# Changing a minibinder against an Agaricomycetes glycopeptide

The target is a glycopeptide from Agaricomycetes.

Target sequence: MFSLLLSTVLLAVIGAHAETHEVTFTNNCGFGTPMLIQGPNVLSTGGTFVSNGPLISAIAYLQTGKTAFLPYISLETSANAYIFEGSCGFNGEGCTLVETTLVNPTTPGSGSSTDLSLIPPHSFSVTTGFGYFSGCDNTGADCTSAGCVTAFDTPDQTDRQVACQSDNVNLAITFCD

Starting binder: MYRQIFINAKDGKKAVISQAPDGKILIRVFNDGKIEEIFIDDKEEAEKIMDKAIKAVKKLLER

Folding the sequences together gives this model.
């Protein structure tokens, strides 16, 4: 009984892995590189990213500046490093930040959440916005200036967070729209 | 401009060293889903650390 129950549960869990979320970018600035980042990982530099499962605690911003990437890739070691300069820090420091978690809700209020942040060390850089699609369509936020009321200036402004309770919701991020 | 060094270690640990335009450094170390942060506000210390880190990366590039 225990082994059979485990096998049945595993098949159901495998079916649940069909959860997906897309993040798309539209850059109307004529410059810069969109960045989608989760922890230390660059998930996209402007292409559509598809998460197979939840996308937890990702950030996005538009990297600007004239400094080229100096990537180092060693075929002889498993370690690598590169030097990079830009107007934004790796975690969006100095720039307008998008913060997002895309996840299918399991209880009321446990779904996706996205916001814009200007909390220091972040600051306004370019008009930045987002909107949900394939669920919660056209629900989002747009920040067009350093004085916008749609982005966090302090951590306690939780009403500036934008929730979505739709399964498999997607996110569109825009710059200079 | 921010100057930044991204390091991917052999054991899967990662680090990002970011020097802000005011010269201050933030080091983020990512280890098994945990993030540790080190702030270096002293300008002279920050310059020494960044110089050492850049030299180490350039040494890797020369191999």
């Amino acid at each position: 009984m225990f082994s059979l129950l485990l096998s049945t549960v595993l098949l159901a869990v495998i079916g649940a892995h069909a959860e997906t979320h897309e993040v798309t970018f539209t850059n109307n600035c004529g410059f810069g590189t969109p960045m989608l980042i989760q922890g230390p990982n660059v998930l996209s530099t402007g292409g559509t990213f598809v998460s197979n499962g939840p996308l937890i605690s990702a950030i996005a911003y538009l990297q600007t500046g004239k400094t080229a990437f100096l990537p180092y890739i060693s075929l002889e070691t498993s370690a690598n490093a590169y030097i990079f300069e830009g107007s934004c820090g790796f975690n969006g420091e100095g720039c307008t930040l998008v913060e997002t978690t895309l996840v299918n809700p399991t209880t009321p209020g446990s779904g996706s959440s996205t916001d814009l942040s200007l909390i220091p060390p972040h600051s306004f850089s370019v008009t930045t916005g987002f909107g949900y699609f394939s669920g919660c369509d056209n629900t989002g936020a747009d920040c067009t200036s350093a004085g916008c009321v749609t982005a966090f200036d302090t951590p306690d402004q939780t009403d500036r967070q934008v929730a979505c309770q739709s399964d498999n919701v997607n996110l569109a991020i825009t710059f200079c729209d | 401009m921010y100057r930044q060094i991204f390091i991917n270690a052999k054991d899967g640990k990662k680090a990002v060293i970011s020097q802000a335009p005011d010269g201050k450094i933030l080091i983020r170390v990512f280890n098994d889903g945990k993030i540790e942060e080190i702030f270096i506000d002293d300008k002279e210390e920050a310059e020494k650390i960044m110089d050492k880190a850049i030299k180490a990366v350039k040494k890797l590039l020369e191999r």

All structures here are predicted, and every effect on binding is computed from them rather than measured.

## 1. S18E and R63Q

Binder S18, on strand 2, grazes target F90, while the terminal R63 brushes target Y72, S74, E76 and T77. Together, the changes are predicted to hurt binding, so the starting design remains the incumbent.

E18 meets target G89 and hydrogen-bonds to the F90 backbone, but sits near target E93, suggesting charge repulsion. Binder Q4 loses its own bond to F90, and Q63 makes no lasting contact.

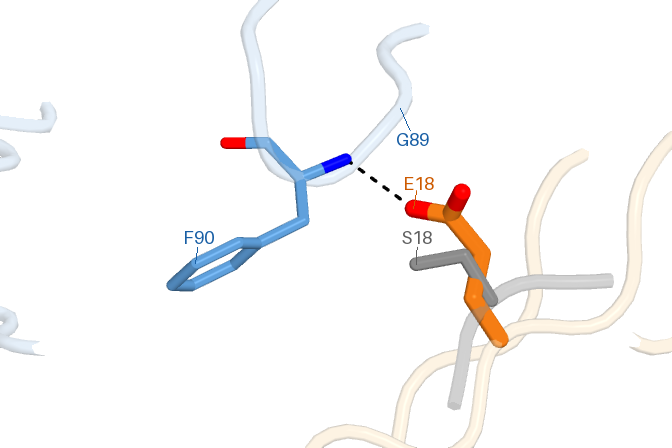
S18E, with the old side chain in gray, the new one in orange, and target G89 and F90 in blue. Each close-up shows one of several predicted models, with close polar atoms joined by dashes; the text follows the consensus of the predictions, so the two can differ.

## 2. Y2W and R28L

Binder Y2, on strand 1, pairs its backbone with target G86 and lies against S87, C88, G89 and E93. Binder R28, on strand 3, touches target N91. Per the model, the pair probably lowers affinity and is dropped.

No reliable bound arrangement emerges, so there are no new contacts to inspect, and neither change can be singled out.

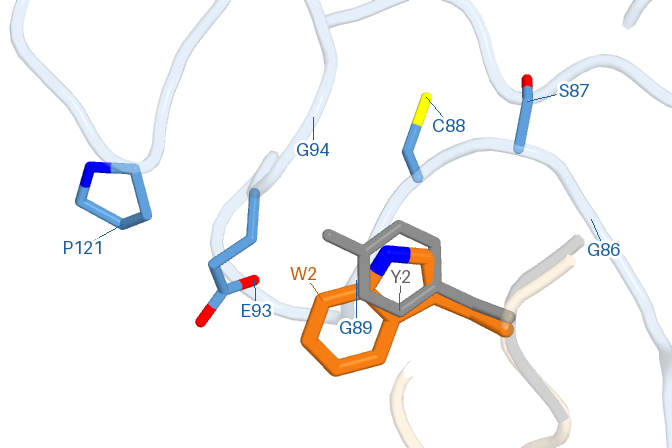
Y2W beside target G86, S87, C88, G89 and E93.

## 3. V57Y

V57, on the binder's helix, rests against target A81 and I83. Per the model, V57Y probably impairs recognition of the target, so valine stays.

The binder cannot be placed with confidence. Tyrosine may be too bulky or too polar for this small hydrophobic patch.

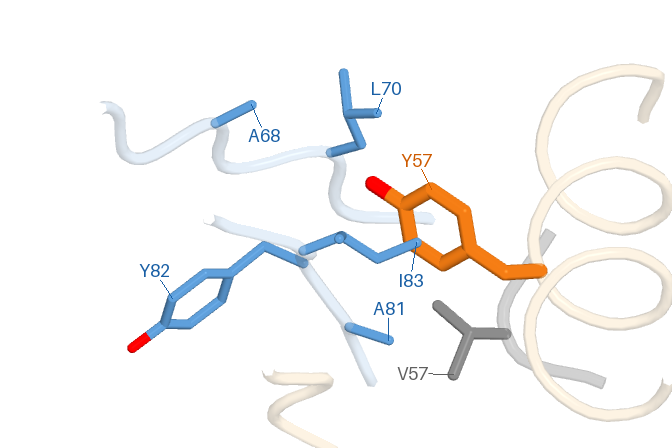
V57Y near target L70, A81, Y82 and I83.

## 4. Q4V and F6L

On binder strand 1, Q4 and F6 pair their backbones with target F84 and Y82, respectively, and both touch F84 and F90. Q4 also hydrogen-bonds to the backbone of target C88 and F90. With both changes in place, the target is predicted to be engaged about as well as by the incumbent, which is retained.

The strand pairing and the contacts with those aromatic rings survive. Valine cannot make glutamine's side-chain bonds, but a new salt bridge from binder R3 to target E85 may help compensate.

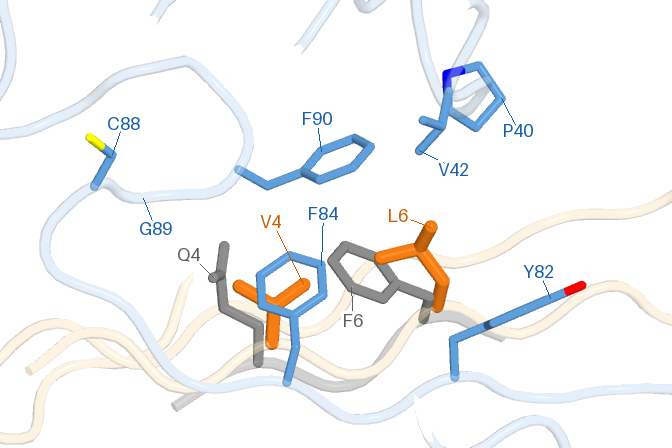
Q4V and F6L among target Y82, F84, C88, G89 and F90.

## 5. S18E

Binder S18, with its faint contact to target F90, now changes alone. As far as predicted binding goes, S18E is detrimental, and serine stays.

Glutamate again reaches target G89 and the F90 backbone, and again lies near E93, while binder Q4 loses contact with G89. Bringing two negative charges together plausibly costs more than the new hydrogen bond returns.

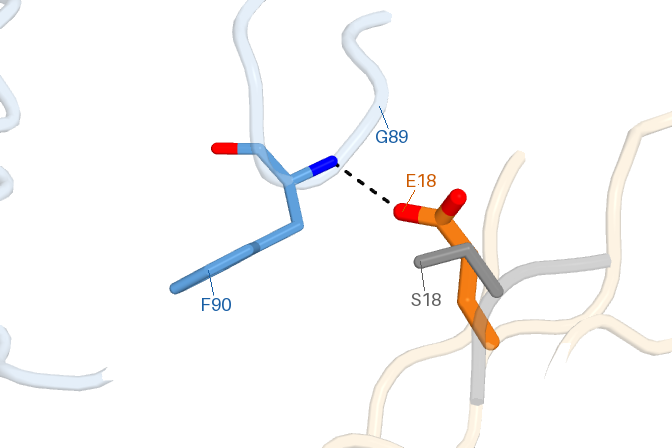
S18E next to target G89 and F90.

## 6. L61F

L61, near the end of the binder's helix, leans on target Y72. With L61F on the binder, predicted affinity increases, and this variant becomes the incumbent.

Phenylalanine keeps target Y72 and adds I73, S74, A79 and N80. Its broad ring likely covers surface that leucine cannot reach. Elsewhere, binder K10 meets target T77, and binder R28 hydrogen-bonds to target N91.

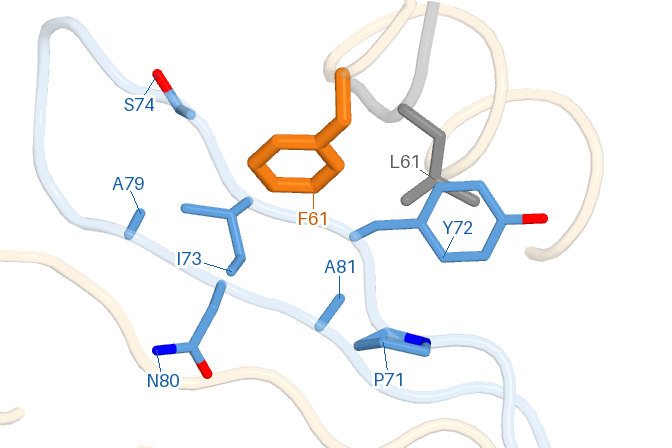
L61F with target Y72, I73, S74, A79 and N80.

## 7. I54L and F61L

On the binder's helix, I54 only skims target I83, while F61 covers the patch around target Y72. Evaluated computationally, the two changes hurt binding and are discarded.

L54 settles against target I83, but L61 holds only I73, and binder V57 and K58 lose target Y72. Removing the ring is the likely cause given variant 6, although the effect of I54L alone is unknown.

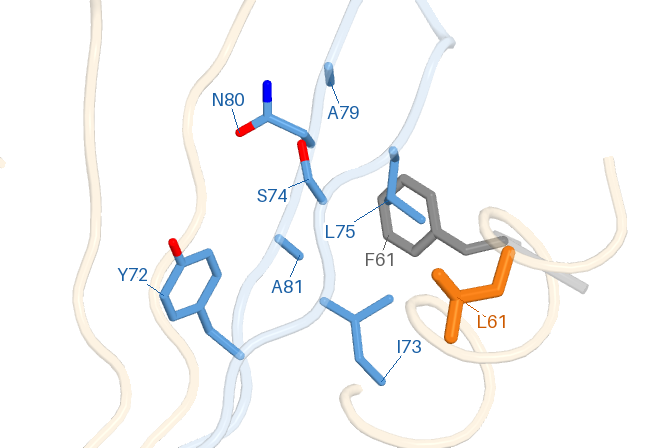
F61L facing target Y72, I73, S74, A79 and N80.

## 8. Q4H

Binder Q4 pairs with target F84, touches G89 and hydrogen-bonds to the C88 and F90 backbone. Per the model, Q4H probably lowers affinity sharply, so glutamine stays.

There is no dependable pose. Lost hydrogen bonds may not be the whole story, since valine also lacks them in variant 4. The rigid histidine ring may fit poorly against this target loop.

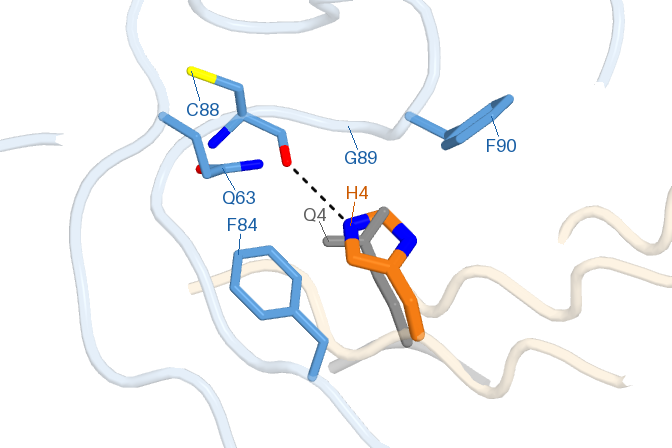
Q4H beside target F84, C88, G89 and F90.

## 9. V16L and L60A

Binder V16, on strand 2, contacts target F90, while the helix residue L60 has no consistent partner on the target. Per the model, the pair probably enhances recognition, and both changes enter the incumbent.

L16 still meets target F90, and A60 grazes target Y72. Binder F6 gains target V42, and binder F61 gains target L70. Hydrophobic packing may improve across the interface, but the credit cannot be divided between the changes.

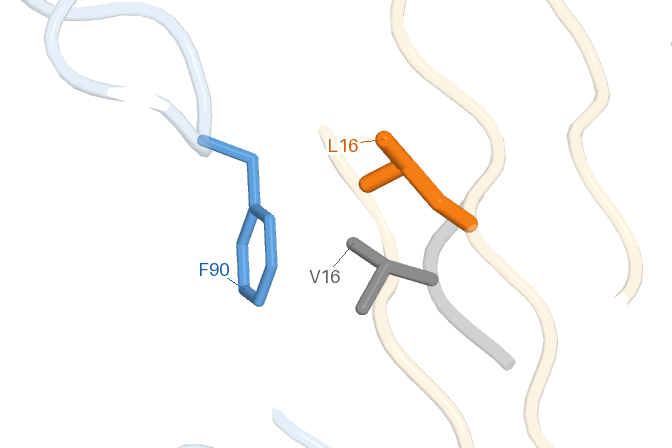
V16L against target F90.

## 10. I7V

Binder I7, on strand 1, makes only glancing contact with target N80 and A81. With I7V in place, the target is predicted to be engaged worse than by the incumbent, so isoleucine stays.

Valine brushes the same residues, and binder F6 even picks up target P40. The contacts do not explain the loss.

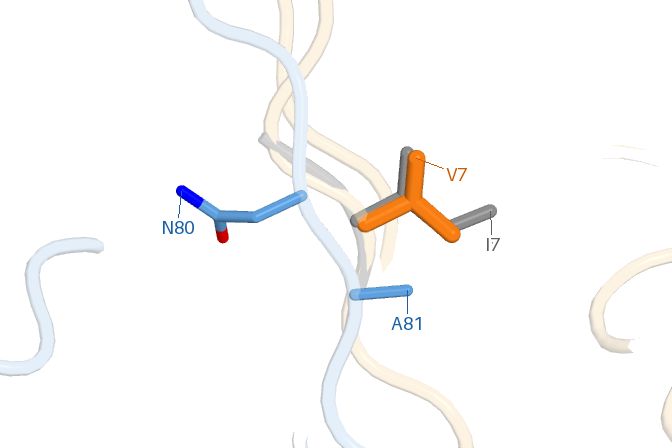
I7V near target N80 and A81.

## 11. V57Q

In the incumbent's helix, V57 lightly touches target L70 and A81. For predicted binding, V57Q is strongly detrimental and is dropped.

No trustworthy complex is obtained. An amide beside nonpolar residues may lack hydrogen-bond partners. Taken with V57Y, this suggests a position suited to something small and hydrophobic.

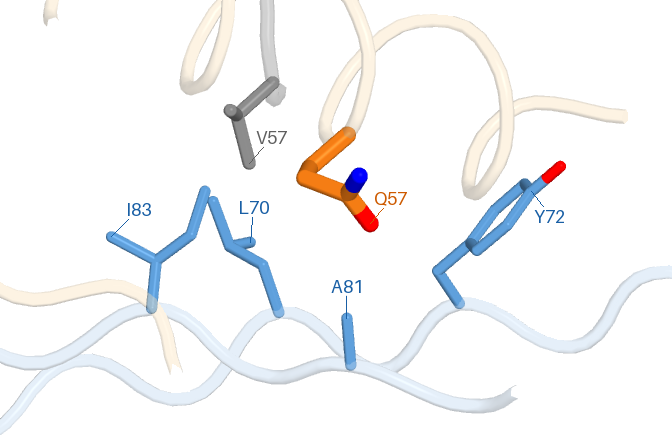
V57Q among target L70, Y72, A81 and I83.

## 12. L16I

Binder L16 sits against target F90. With L16I on the binder, computed affinity falls far below the incumbent's, and leucine is kept.

Isoleucine touches both target F90 and P40, but binder F6 loses target V42 and binder F61 loses target L70, the contacts gained in variant 9. Branching next to the backbone may alter how the whole binder sits.

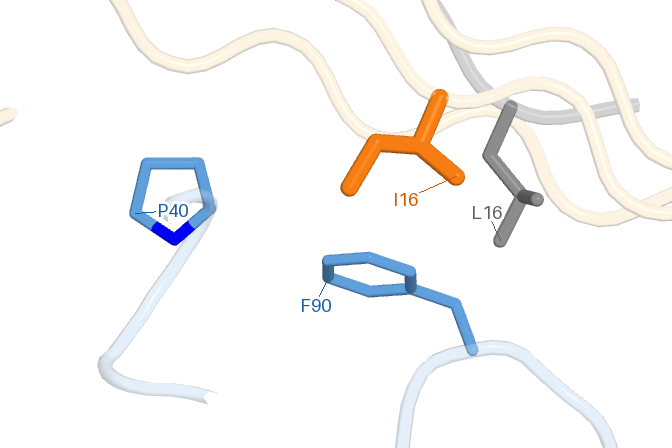
L16I with target P40 and F90.

## 13. L16Y

The same binder leucine, in contact with target F90, becomes tyrosine. In the computed evaluation, L16Y hurts binding badly and is not kept.

Tyrosine lies against target F90 and hydrogen-bonds to its backbone, yet the same contacts with target V42 and L70 disappear. As with isoleucine, a different shape here seems to disturb packing elsewhere.

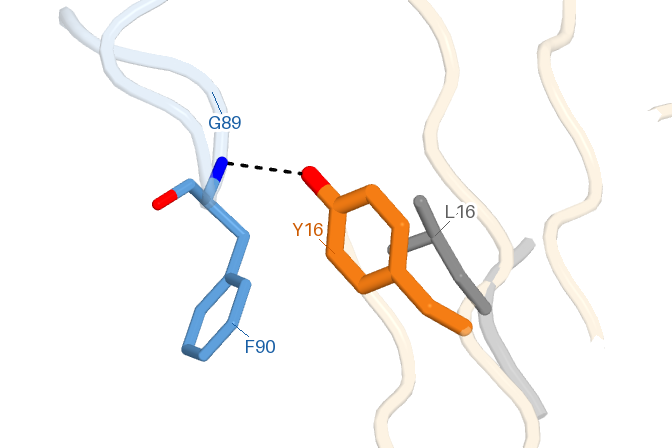
L16Y beside target G89 and F90.

## 14. P21K

P21 lies in a binder loop and makes no stable contact with the target. Per the model, P21K probably lowers affinity by a wide margin, so proline stays.

Lysine just reaches target S87 and G94, and binder K14 loses its hydrogen bond to target N41. Proline restricts its own backbone, so it may be holding the turn and the neighboring strands in position.

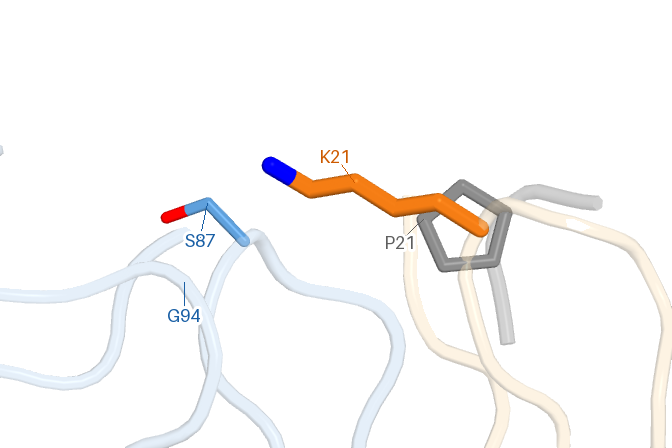
P21K near target S87 and G94.

## 15. Y2V

Binder Y2 pairs with target G86 and spreads over S87, C88, G89 and E93. Per the model, Y2V probably impairs recognition severely, and the incumbent stands.

The binder's placement becomes uncertain. Valine generally suits strands, but is probably too short to cover this target loop as tyrosine does.

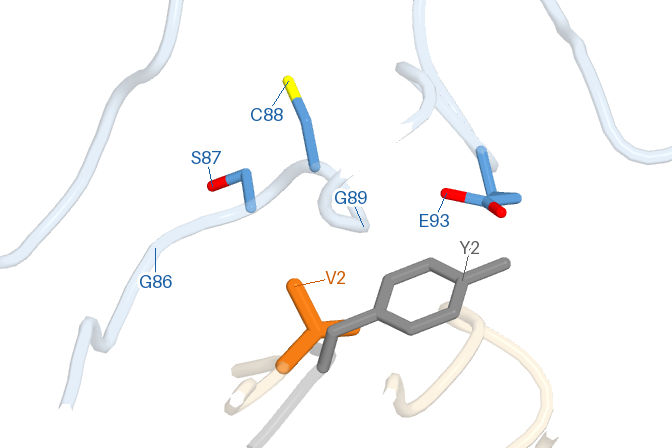
Y2V with target G86, S87, C88, G89 and E93.

## 16. F30Y

Binder F30, on strand 3, rests on target P40. With F30Y in place, the target is predicted to be engaged better, making this variant the new incumbent.

Tyrosine keeps target P40, and binder F6 now touches it too. Aromatic rings often stack well on proline, so a snugger fit is plausible. No hydrogen bond from the new hydroxyl to the target appears, leaving its role unclear.

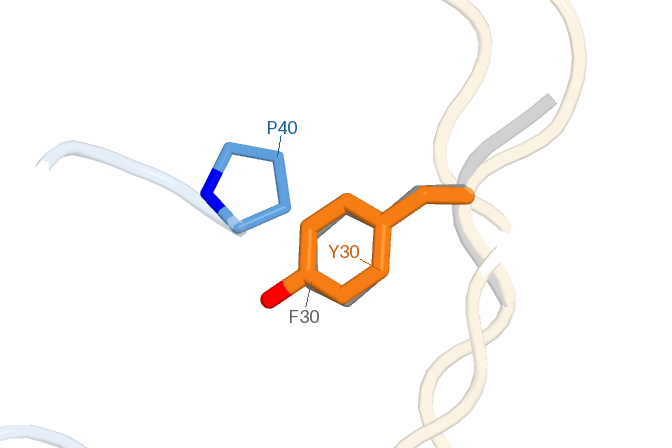
F30Y against target P40.

## 17. Q4V and Y30F

Binder Q4 contacts target F84, G89 and F90 and bonds to the loop backbone, while binder Y30 rests on target P40. As far as modelled binding goes, the pair is highly detrimental and is discarded.

V4 keeps only target F84, and F30 still meets P40. Y30F undoes the previous gain, and losing glutamine's bonds may add to the cost. Q4V is tolerated alongside F6L in variant 4, so its effect may depend on its surroundings.

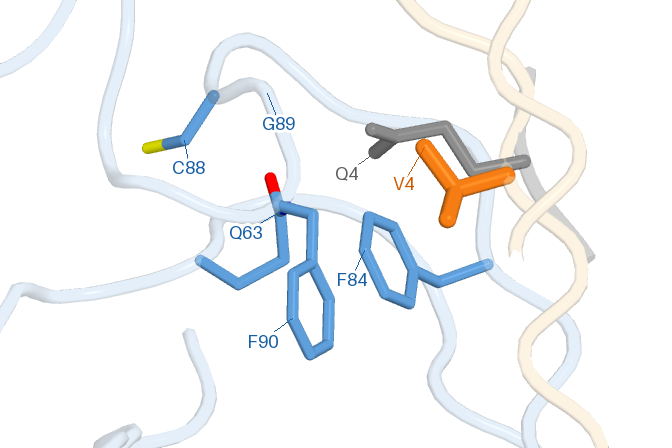
Q4V beside target F84, C88, G89 and F90.

## 18. A9V

Binder A9, on strand 1, skims target S78 and A79. With A9V on the binder, expected affinity drops steeply relative to the incumbent, so alanine stays.

Valine adds only a faint touch on target T77, and binder R63 meets target Y72. Room may be limited here, but the contacts offer no clear explanation.

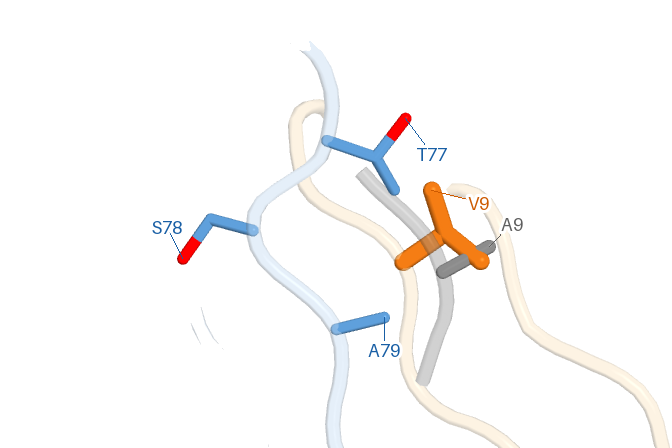
A9V near target T77, S78 and A79.

## 19. Y2M

Binder Y2 pairs with target G86 and covers S87, C88 and G89. When binding is computed for Y2M, the change hurts it greatly, and tyrosine stays.

No convincing pose is found. Flexible methionine, like valine, lacks the flat ring and hydroxyl that may suit this loop. Tryptophan, tried only with R28L, gives no evidence that a larger ring would serve.

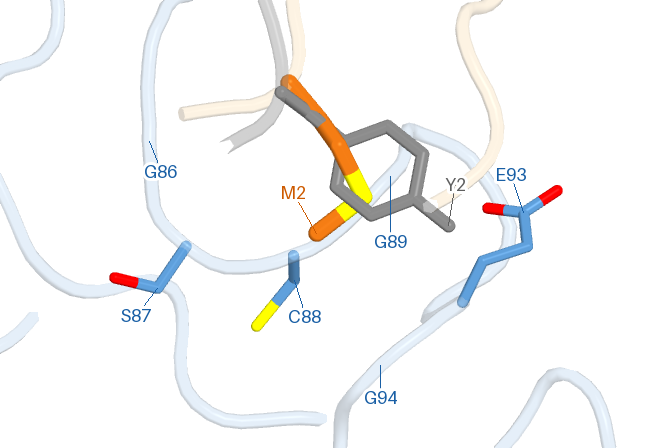
Y2M alongside target G86, S87, C88, G89 and E93.

## What this target wants from a binder

The best design is variant 16, which carries V16L, F30Y, L60A and L61F. Its interface is modelled with confidence, and it is predicted to bind far better than the starting design.

Final binder: MYRQIFINAKDGKKALISQAPDGKILIRVYNDGKIEEIFIDDKEEAEKIMDKAIKAVKKAFER

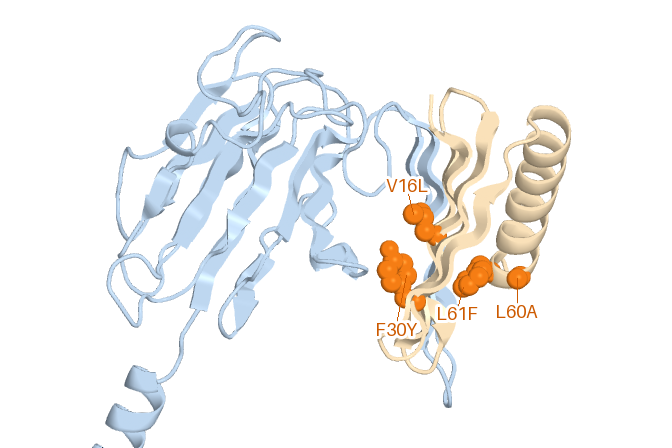
The final complex, with the target in pale blue, the binder in pale orange and the changed side chains as orange spheres.

The predictions favor a binder strand running along the target's own, with binder Y2, Q4, F6 and N8 making backbone hydrogen bonds to target G86, F84, Y82 and N80, respectively. Tyrosine at position 2 covers the adjoining target loop, and glutamine at 4 bonds to that loop's backbone.

Around this strand, they favor hydrophobic side chains of particular shapes. Binder F6 and L16 meet target F90, with leucine preferred to isoleucine or tyrosine at 16. Binder Y30 rests on target P40, next to the hydrogen bond from binder K14 to target N41. On the helix, phenylalanine at 61 spans the patch around target L70, Y72 and A79.

The predictions argue against a negative charge at binder position 18, near target E93, and against bulky or polar residues at 57, histidine at 4, or valine or methionine at 2. They also favor keeping binder I7, A9 and P21, even though these make little or no contact with the target.